Researcher: Which surface does this 67-residue minibinder cover on its target, the intracellular proteinase inhibitor BsuPI domain-containing protein from Bacillaceae?

Target sequence: MKKFMLSILMGILLAGCGTDDSAPKDKPAQTVNGGGGKAIVANEVDATLTEKAPLTFQYEVKNQTEQAVSYDFTSSQRYDYSVKDKSGNELLLFSSVASFLQALGKETLAPGSTLAYEINLHNMNLDKGEYTLTVWMTPKGGPKYKTTTNFIVK

Starting binder: DDVEMEVYFDDNGNIVIIVKDDNREIELILDKKLFDPDFDAEEDNLEVKYKDGELTVRYKDMELRIR

Structure prediction before any mutation:
Amino acid sequence: MKKFMLSILMGILLAGCGTDDSAPKDKPAQTVNGGGGKAIVANEVDATLTEKAPLTFQYEVKNQTEQAVSYDFTSSQRYDYSVKDKSGNELLLFSSVASFLQALGKETLAPGSTLAYEINLHNMNLDKGEYTLTVWMTPKGGPKYKTTTNFIVK
Amino acid sequence: DDVEMEVYFDDNGNIVIIVKDDNREIELILDKKLFDPDFDAEEDNLEVKYKDGELTVRYKDMELRIR
């Protein structure tokens, strides 16, 4: 059940804020064996992009590490995406047509947990054909977890 | 499905919203420039809602959704 509390907290501004760098350095290569015994030692954040219905996609970012992972944001934007045609021409960049509020943000993702975003392309009025959708998170410091999938408009 | 939420003003007059559930913690700092410069009386018009993993903040004509 949701709880709502309004708290008034007087904070003291302190000099000497540390730099938050959310670029993880540990990227161990993991191999999944196809045998009956599987040992997956994942210490990385994994992203997937799946077409769940025609022109509706789910972008998921899963924290497969044993520690919480934090992301800083300089606006309300959380992700961006581009749609390209078969020739590689960019037909849409989401951030070029969307509006975002100037709201600083931080999101902390617990171990084993997933961030999920839904992307709907129905309003693009795409002709029949093959296309590519690329999605990424937009934290401070640059794009992360860029993921691409092909799709078809029938 | 325990959800904890805090909403408060920081020392600079910005609105800080913190939402925490079992999966994640969301912190938003809404710059006071997004609000009326005399915004003391308008705090009562700020709506903050967290449902089904979506944080919604409404103030007058502004609506922010973080999923």

Modeller: Mainly an exposed strand edge. The binder's third strand pairs with target Leu104, Lys106 and Thr108, while its sixth strand rests against target Ser76, Arg78 and Leu101. All structures and binding outcomes here are computed, not measured.

Researcher: What is the binding outcome of the first trial, F9V?

Modeller: Predicted binding improves, so this becomes the baseline, the design to beat. Neither Phe9 nor Val9, in the binder's first strand, holds a steady target contact here. The binder shifts position, but the contacts don't explain the gain.

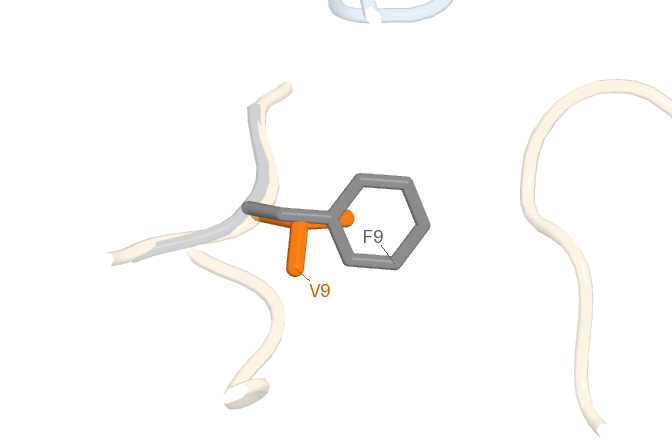
F9V, with the old binder overlaid on the new pose and no target residue in range; close-ups show old side chains gray, new ones orange and target residues blue. Each close-up shows one of several predicted models, with close polar atoms joined by dashes; the text follows the consensus of the predictions, so the two can differ.

Researcher: Is the N23E version a better binder than the baseline?

Modeller: No, they're predicted to be on par, so Asn23 stays. In this binder loop, Glu23 keeps the backbone hydrogen bond to target Ala110 and still lies against Ser113. It loses the hydrogen bond to Ser113, which seems dispensable.

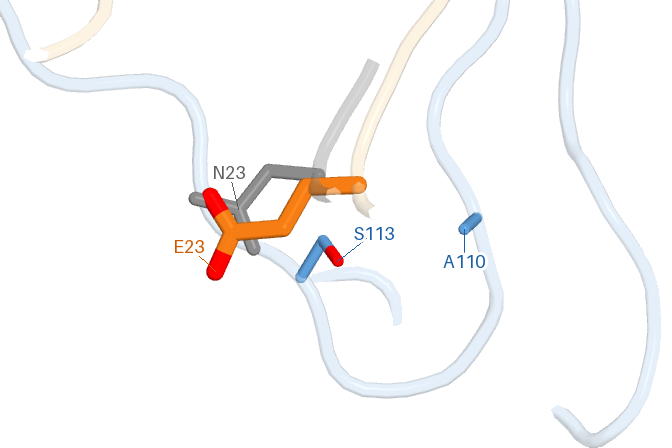
N23E beside target Ala110 and Ser113.

Researcher: E25H: good idea or bad idea for binding?

Modeller: Bad idea; predicted binding drops sharply, and Glu25 stays. Both residues make the same backbone hydrogen bond from the third strand to target Thr108. The pose moves, but that unchanged bond cannot account for the loss.

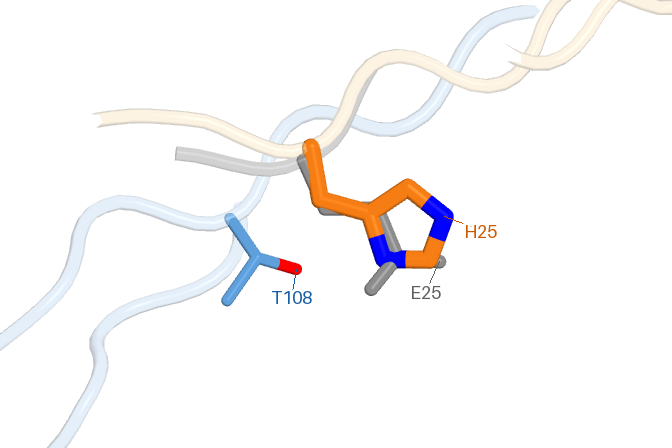
E25H beside target Thr108.

Researcher: Does N23E+L34Y bind more poorly than the baseline, or not?

Modeller: No, it's predicted to bind more strongly, and both substitutions carry forward. Binder loop residue Leu34 only grazes target Gln102, whereas Tyr34 lies against Leu101 and Gln102 and hydrogen-bonds to the latter's backbone. In the shifted pose, binder Asp31 and Lys33 also bond to Gln102. Since N23E alone is neutral, the gain probably comes from tyrosine, which offers both a broad ring and a polar group.

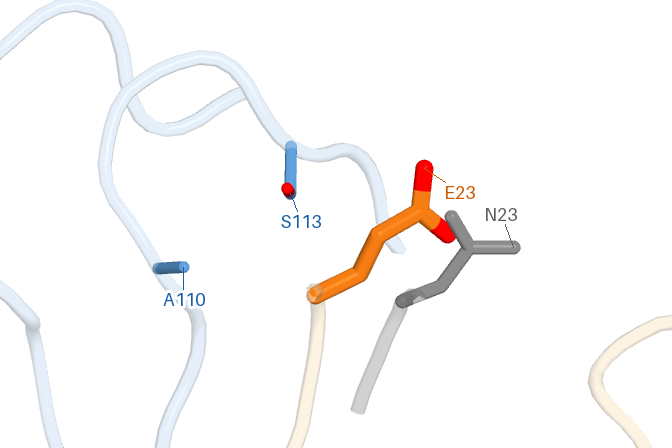
N23E beside target Ala110 and Ser113.

Researcher: Would binding be better or worse after E4K+E25R?

Modeller: Much worse, by prediction, so both are dropped. Binder position 4, in the first strand, has no lasting contact either way, and Arg25 keeps the backbone bond to target Thr108. The binder moves, gaining contacts with target Leu109 and Tyr117, but its Asp31 and Lys33 lose their bonds to Gln102, and its Tyr34 leaves Leu101. Either charge reversal could be responsible.

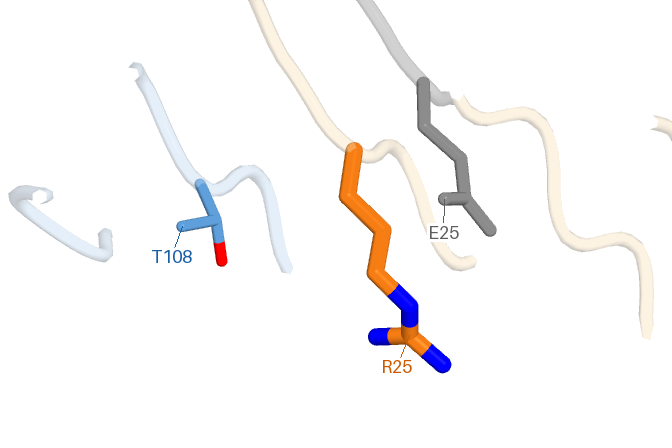
E25R beside target Thr108.

Researcher: Characterise the outcome of D1S+E23R+E63V.

Modeller: Improved predicted binding, giving a new baseline. Binder Arg23 retains the contacts with target Ala110 and Ser113 and adds a hydrogen bond to the Thr114 backbone, a job suited to its long, hydrogen-donating side chain. Binder Arg24 gains contact with target Leu109, while binder Arg67 leaves Tyr117. Position 1 stays free of steady contact, and position 63 still just brushes target Leu101. All three substitutions remove negative charge, so none earns sole credit.

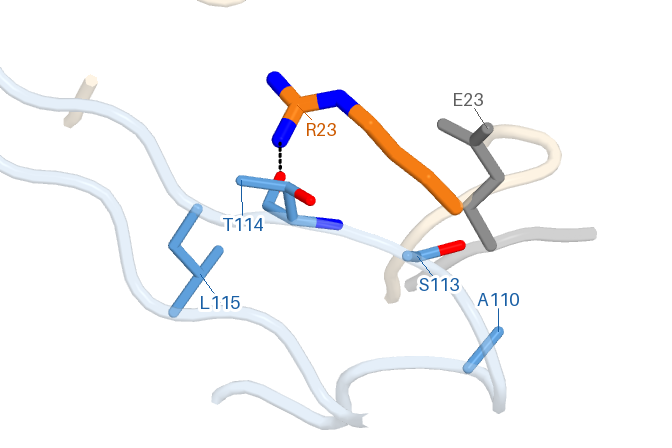
E23R with target Ala110, Ser113, Thr114 and Leu115.

Researcher: Is the D31E version a better binder?

Modeller: No, they're modelled as on par, and Asp31 stays. The longer loop residue trades a faint touch on target Gln102 for packing against Leu104. As the pose changes, binder Lys33 and Tyr34 lose their bonds to Gln102, and Tyr34 leaves Leu101, perhaps cancelling any benefit.

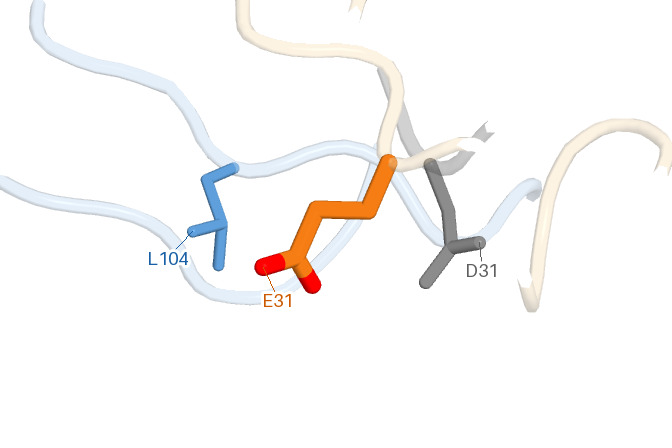
D31E near target Leu104, with the old binder overlaid on the new pose.

Researcher: R23Y+E27K+M62S: good idea or bad?

Modeller: Bad; expected binding falls steeply, and none is kept. Binder Tyr23 lacks arginine's bond to target Thr114, and little Ser62 loses methionine's hydrophobic contact with target Leu101. Binder Lys27 keeps the backbone pairing with target Lys106 but may bring like charges together. The pose shifts too, and binder Lys33 releases Gln102. This trial cannot separate those costs.

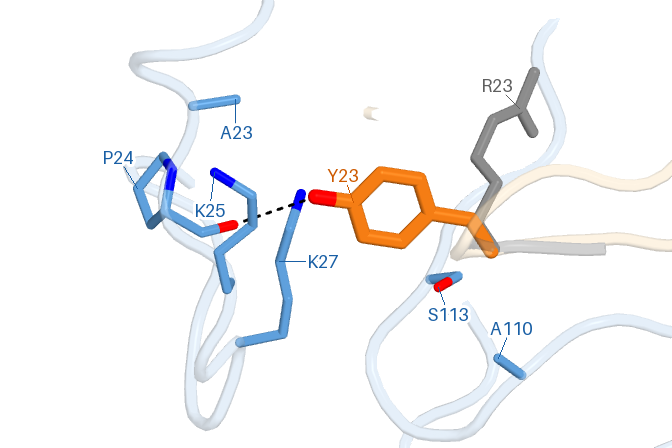
R23Y with target residues including Lys25, Ala110 and Ser113, the old binder overlaid on the new pose.

Researcher: Does M5H bind more poorly than the baseline, or not?

Modeller: Yes, far more poorly in the prediction, so Met5 stays. This first-strand binder residue has no stable target contact, yet with histidine the binder cannot be placed reliably. Methionine may support the binder's own fold in a way a polar ring cannot.

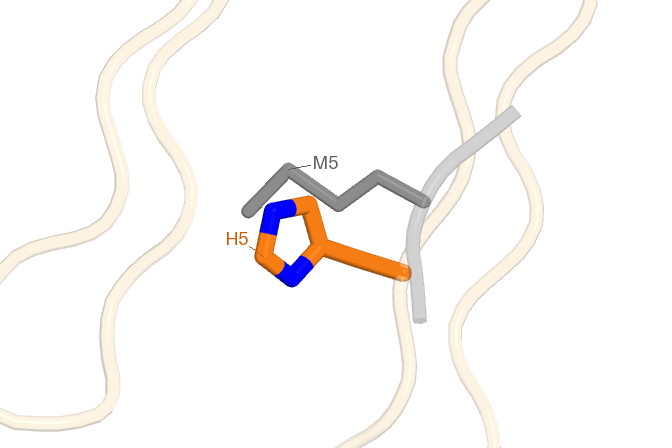
M5H, with the variant overlaid on the earlier pose and no target residue in range.

Researcher: Would binding be better or worse after V7E+I66V?

Modeller: Far worse, as modelled, and the baseline stands. In the binder's sixth strand, Ile66 reaches target Ser76 and Arg78, while the shorter valine reaches only Arg78. Binder position 7 goes from skimming target Leu6 to skimming Met5 and Ser7. Lost packing could matter, as could putting a charge at a formerly hydrophobic strand position.

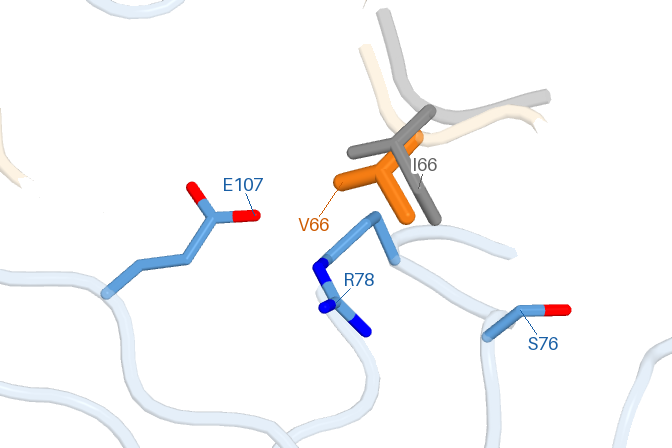
I66V with target Ser76, Arg78 and Glu107.

Researcher: Characterise the outcome of L30I.

Modeller: Improved computed binding, so Ile30 joins the baseline. This third-strand residue actually touches less, brushing target Gln102 and Ala103 where leucine sits against Ala103. Its neighbour Asp31, however, gains packing and a hydrogen bond with Gln102. Beta-branched isoleucine favors strands and may position the adjoining loop better.

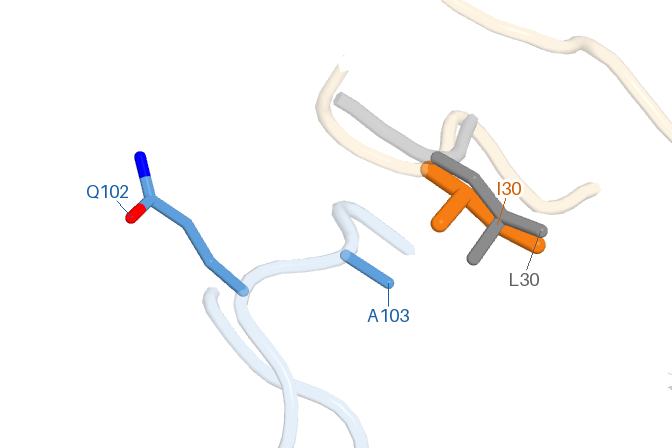
L30I beside target Gln102 and Ala103.

Researcher: Is the V9F+Y34L version a better binder?

Modeller: No, it's predicted to be poorer, so Val9 and Tyr34 remain. Binder Leu34 still meets target Gln102 but loses the bond to its backbone and the Leu101 contact. Binder Phe9 settles against target Phe4, where valine only grazes Met1 and Lys2. The altered pose adds packing on target Phe4 and Ser76, but gives up target Lys3 and Met5 and binder Asp31's backbone bond to Gln102. This agrees with the earlier trials at both positions.

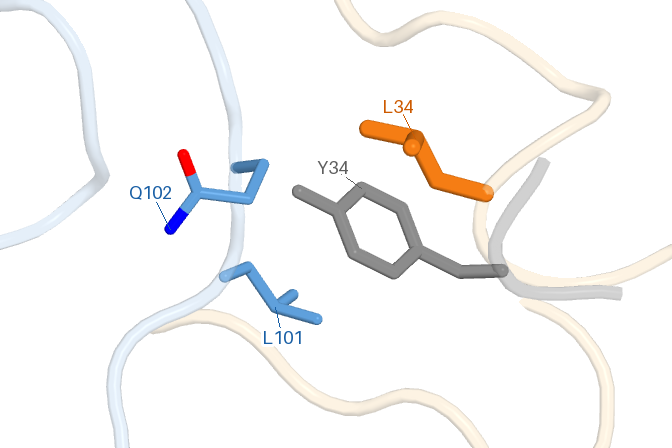
Y34L beside target Leu101 and Gln102.

Researcher: V7S: good idea or bad?

Modeller: Neither, really. Predicted binding holds steady, and Val7 stays. Valine skims target Phe4, Met5 and Leu6, serine only Met5, and binder Asp31 loses a hydrogen bond to Gln102. Position 7 apparently need not be hydrophobic.

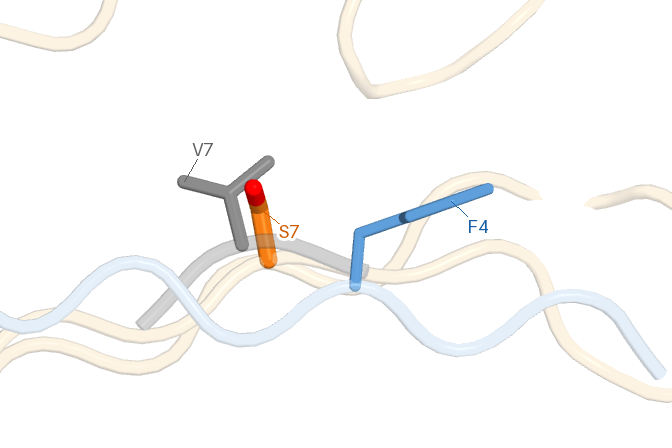
V7S near target Phe4.

Researcher: Does E4M+E25S+K33Q bind more poorly than the baseline, or not?

Modeller: No, expected binding is comparable, and none carries forward. Binder Met4 gains a hydrophobic contact with target Leu9, and Ser25 preserves the backbone bond to Thr108. Binder Gln33 hydrogen-bonds to target Gln102 as lysine does, without the packing. Small effects may offset each other.

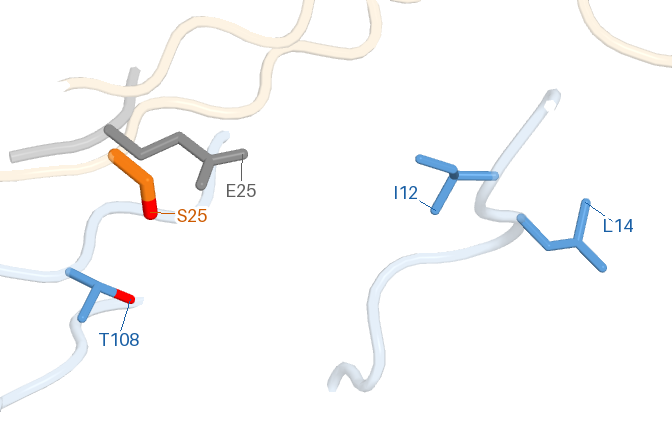
E25S with target Ile12, Leu14 and Thr108.

Researcher: Would binding be better or worse after E25Q?

Modeller: Neither, it's predicted to be similar, so Glu25 stays. The backbone bond to target Thr108 persists, though binder Asp31 loses a hydrogen bond to Gln102. Glutamine has nearly glutamate's shape without its charge, so position 25 seems not to need an acid.

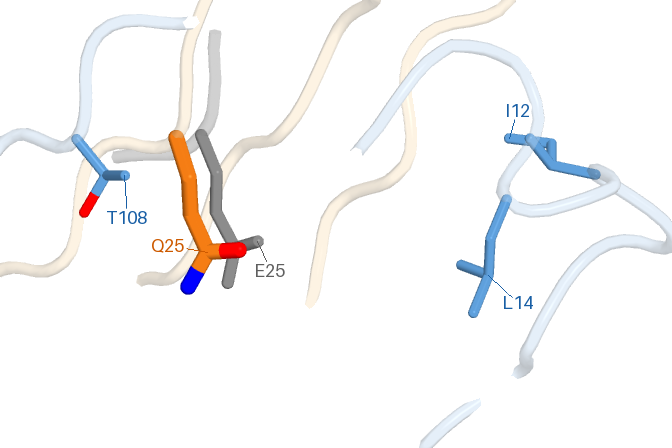
E25Q with target Ile12, Leu14 and Thr108.

Researcher: Characterise the outcome of E42A.

Modeller: Essentially unchanged predicted binding, so it isn't adopted. In a shifted pose, binder loop residue Ala42 rests against target Phe4, which glutamate hardly reaches, but that small nonpolar contact brings no evident benefit.

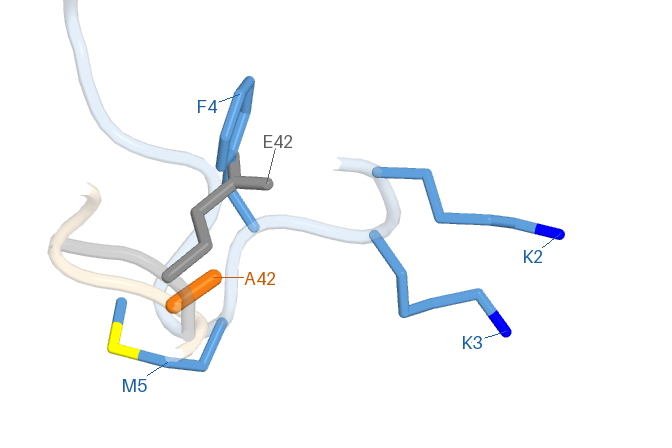
E42A with target Lys2, Lys3, Phe4 and Met5, the old binder overlaid on the new pose.

Researcher: Which design is best overall?

Modeller: The one carrying D1S+F9V+N23R+L30I+L34Y+E63V, predicted to bind far better than the start, with a confidently modelled interface.

Final binder: SDVEMEVYVDDNGNIVIIVKDDRREIELIIDKKYFDPDFDAEEDNLEVKYKDGELTVRYKDMVLRIR

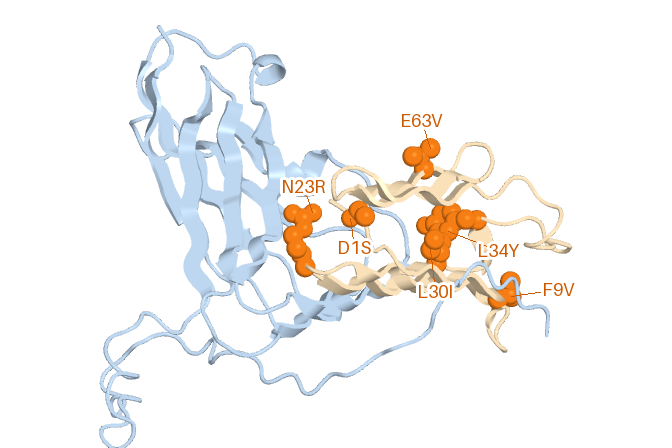
The final complex, with the target pale blue, the binder pale orange and side chains that differ from the start as orange spheres.

Researcher: What does this target want from a binder?

Modeller: The predictions favor backbone pairing from binder positions 23, 25, 27, 29 and 31 to target Ala110, Thr108, Lys106, Leu104 and Gln102. At one end, binder Arg24 forms a salt bridge with target Glu107 and lies against Leu109 and Leu115. At the other, they favor beta-branched Ile30, hydrogen-bonding side chains at 31 and 33, and tyrosine at 34, around target Leu101 and Gln102. The binder's large hydrophobic Met62, Leu64 and Ile66 cover target Leu101, Ser76 and Arg78, while its Glu6, Tyr8 and Asp40 meet the target's N-terminal segment.

They also favor valine at binder position 9 and methionine at 5, despite little direct contact. They argue against histidine at 5 or 25 and, less certainly because the substitutions come in groups, against basic residues at 25 or 27, glutamate at 7 and smaller side chains at 62 or 66.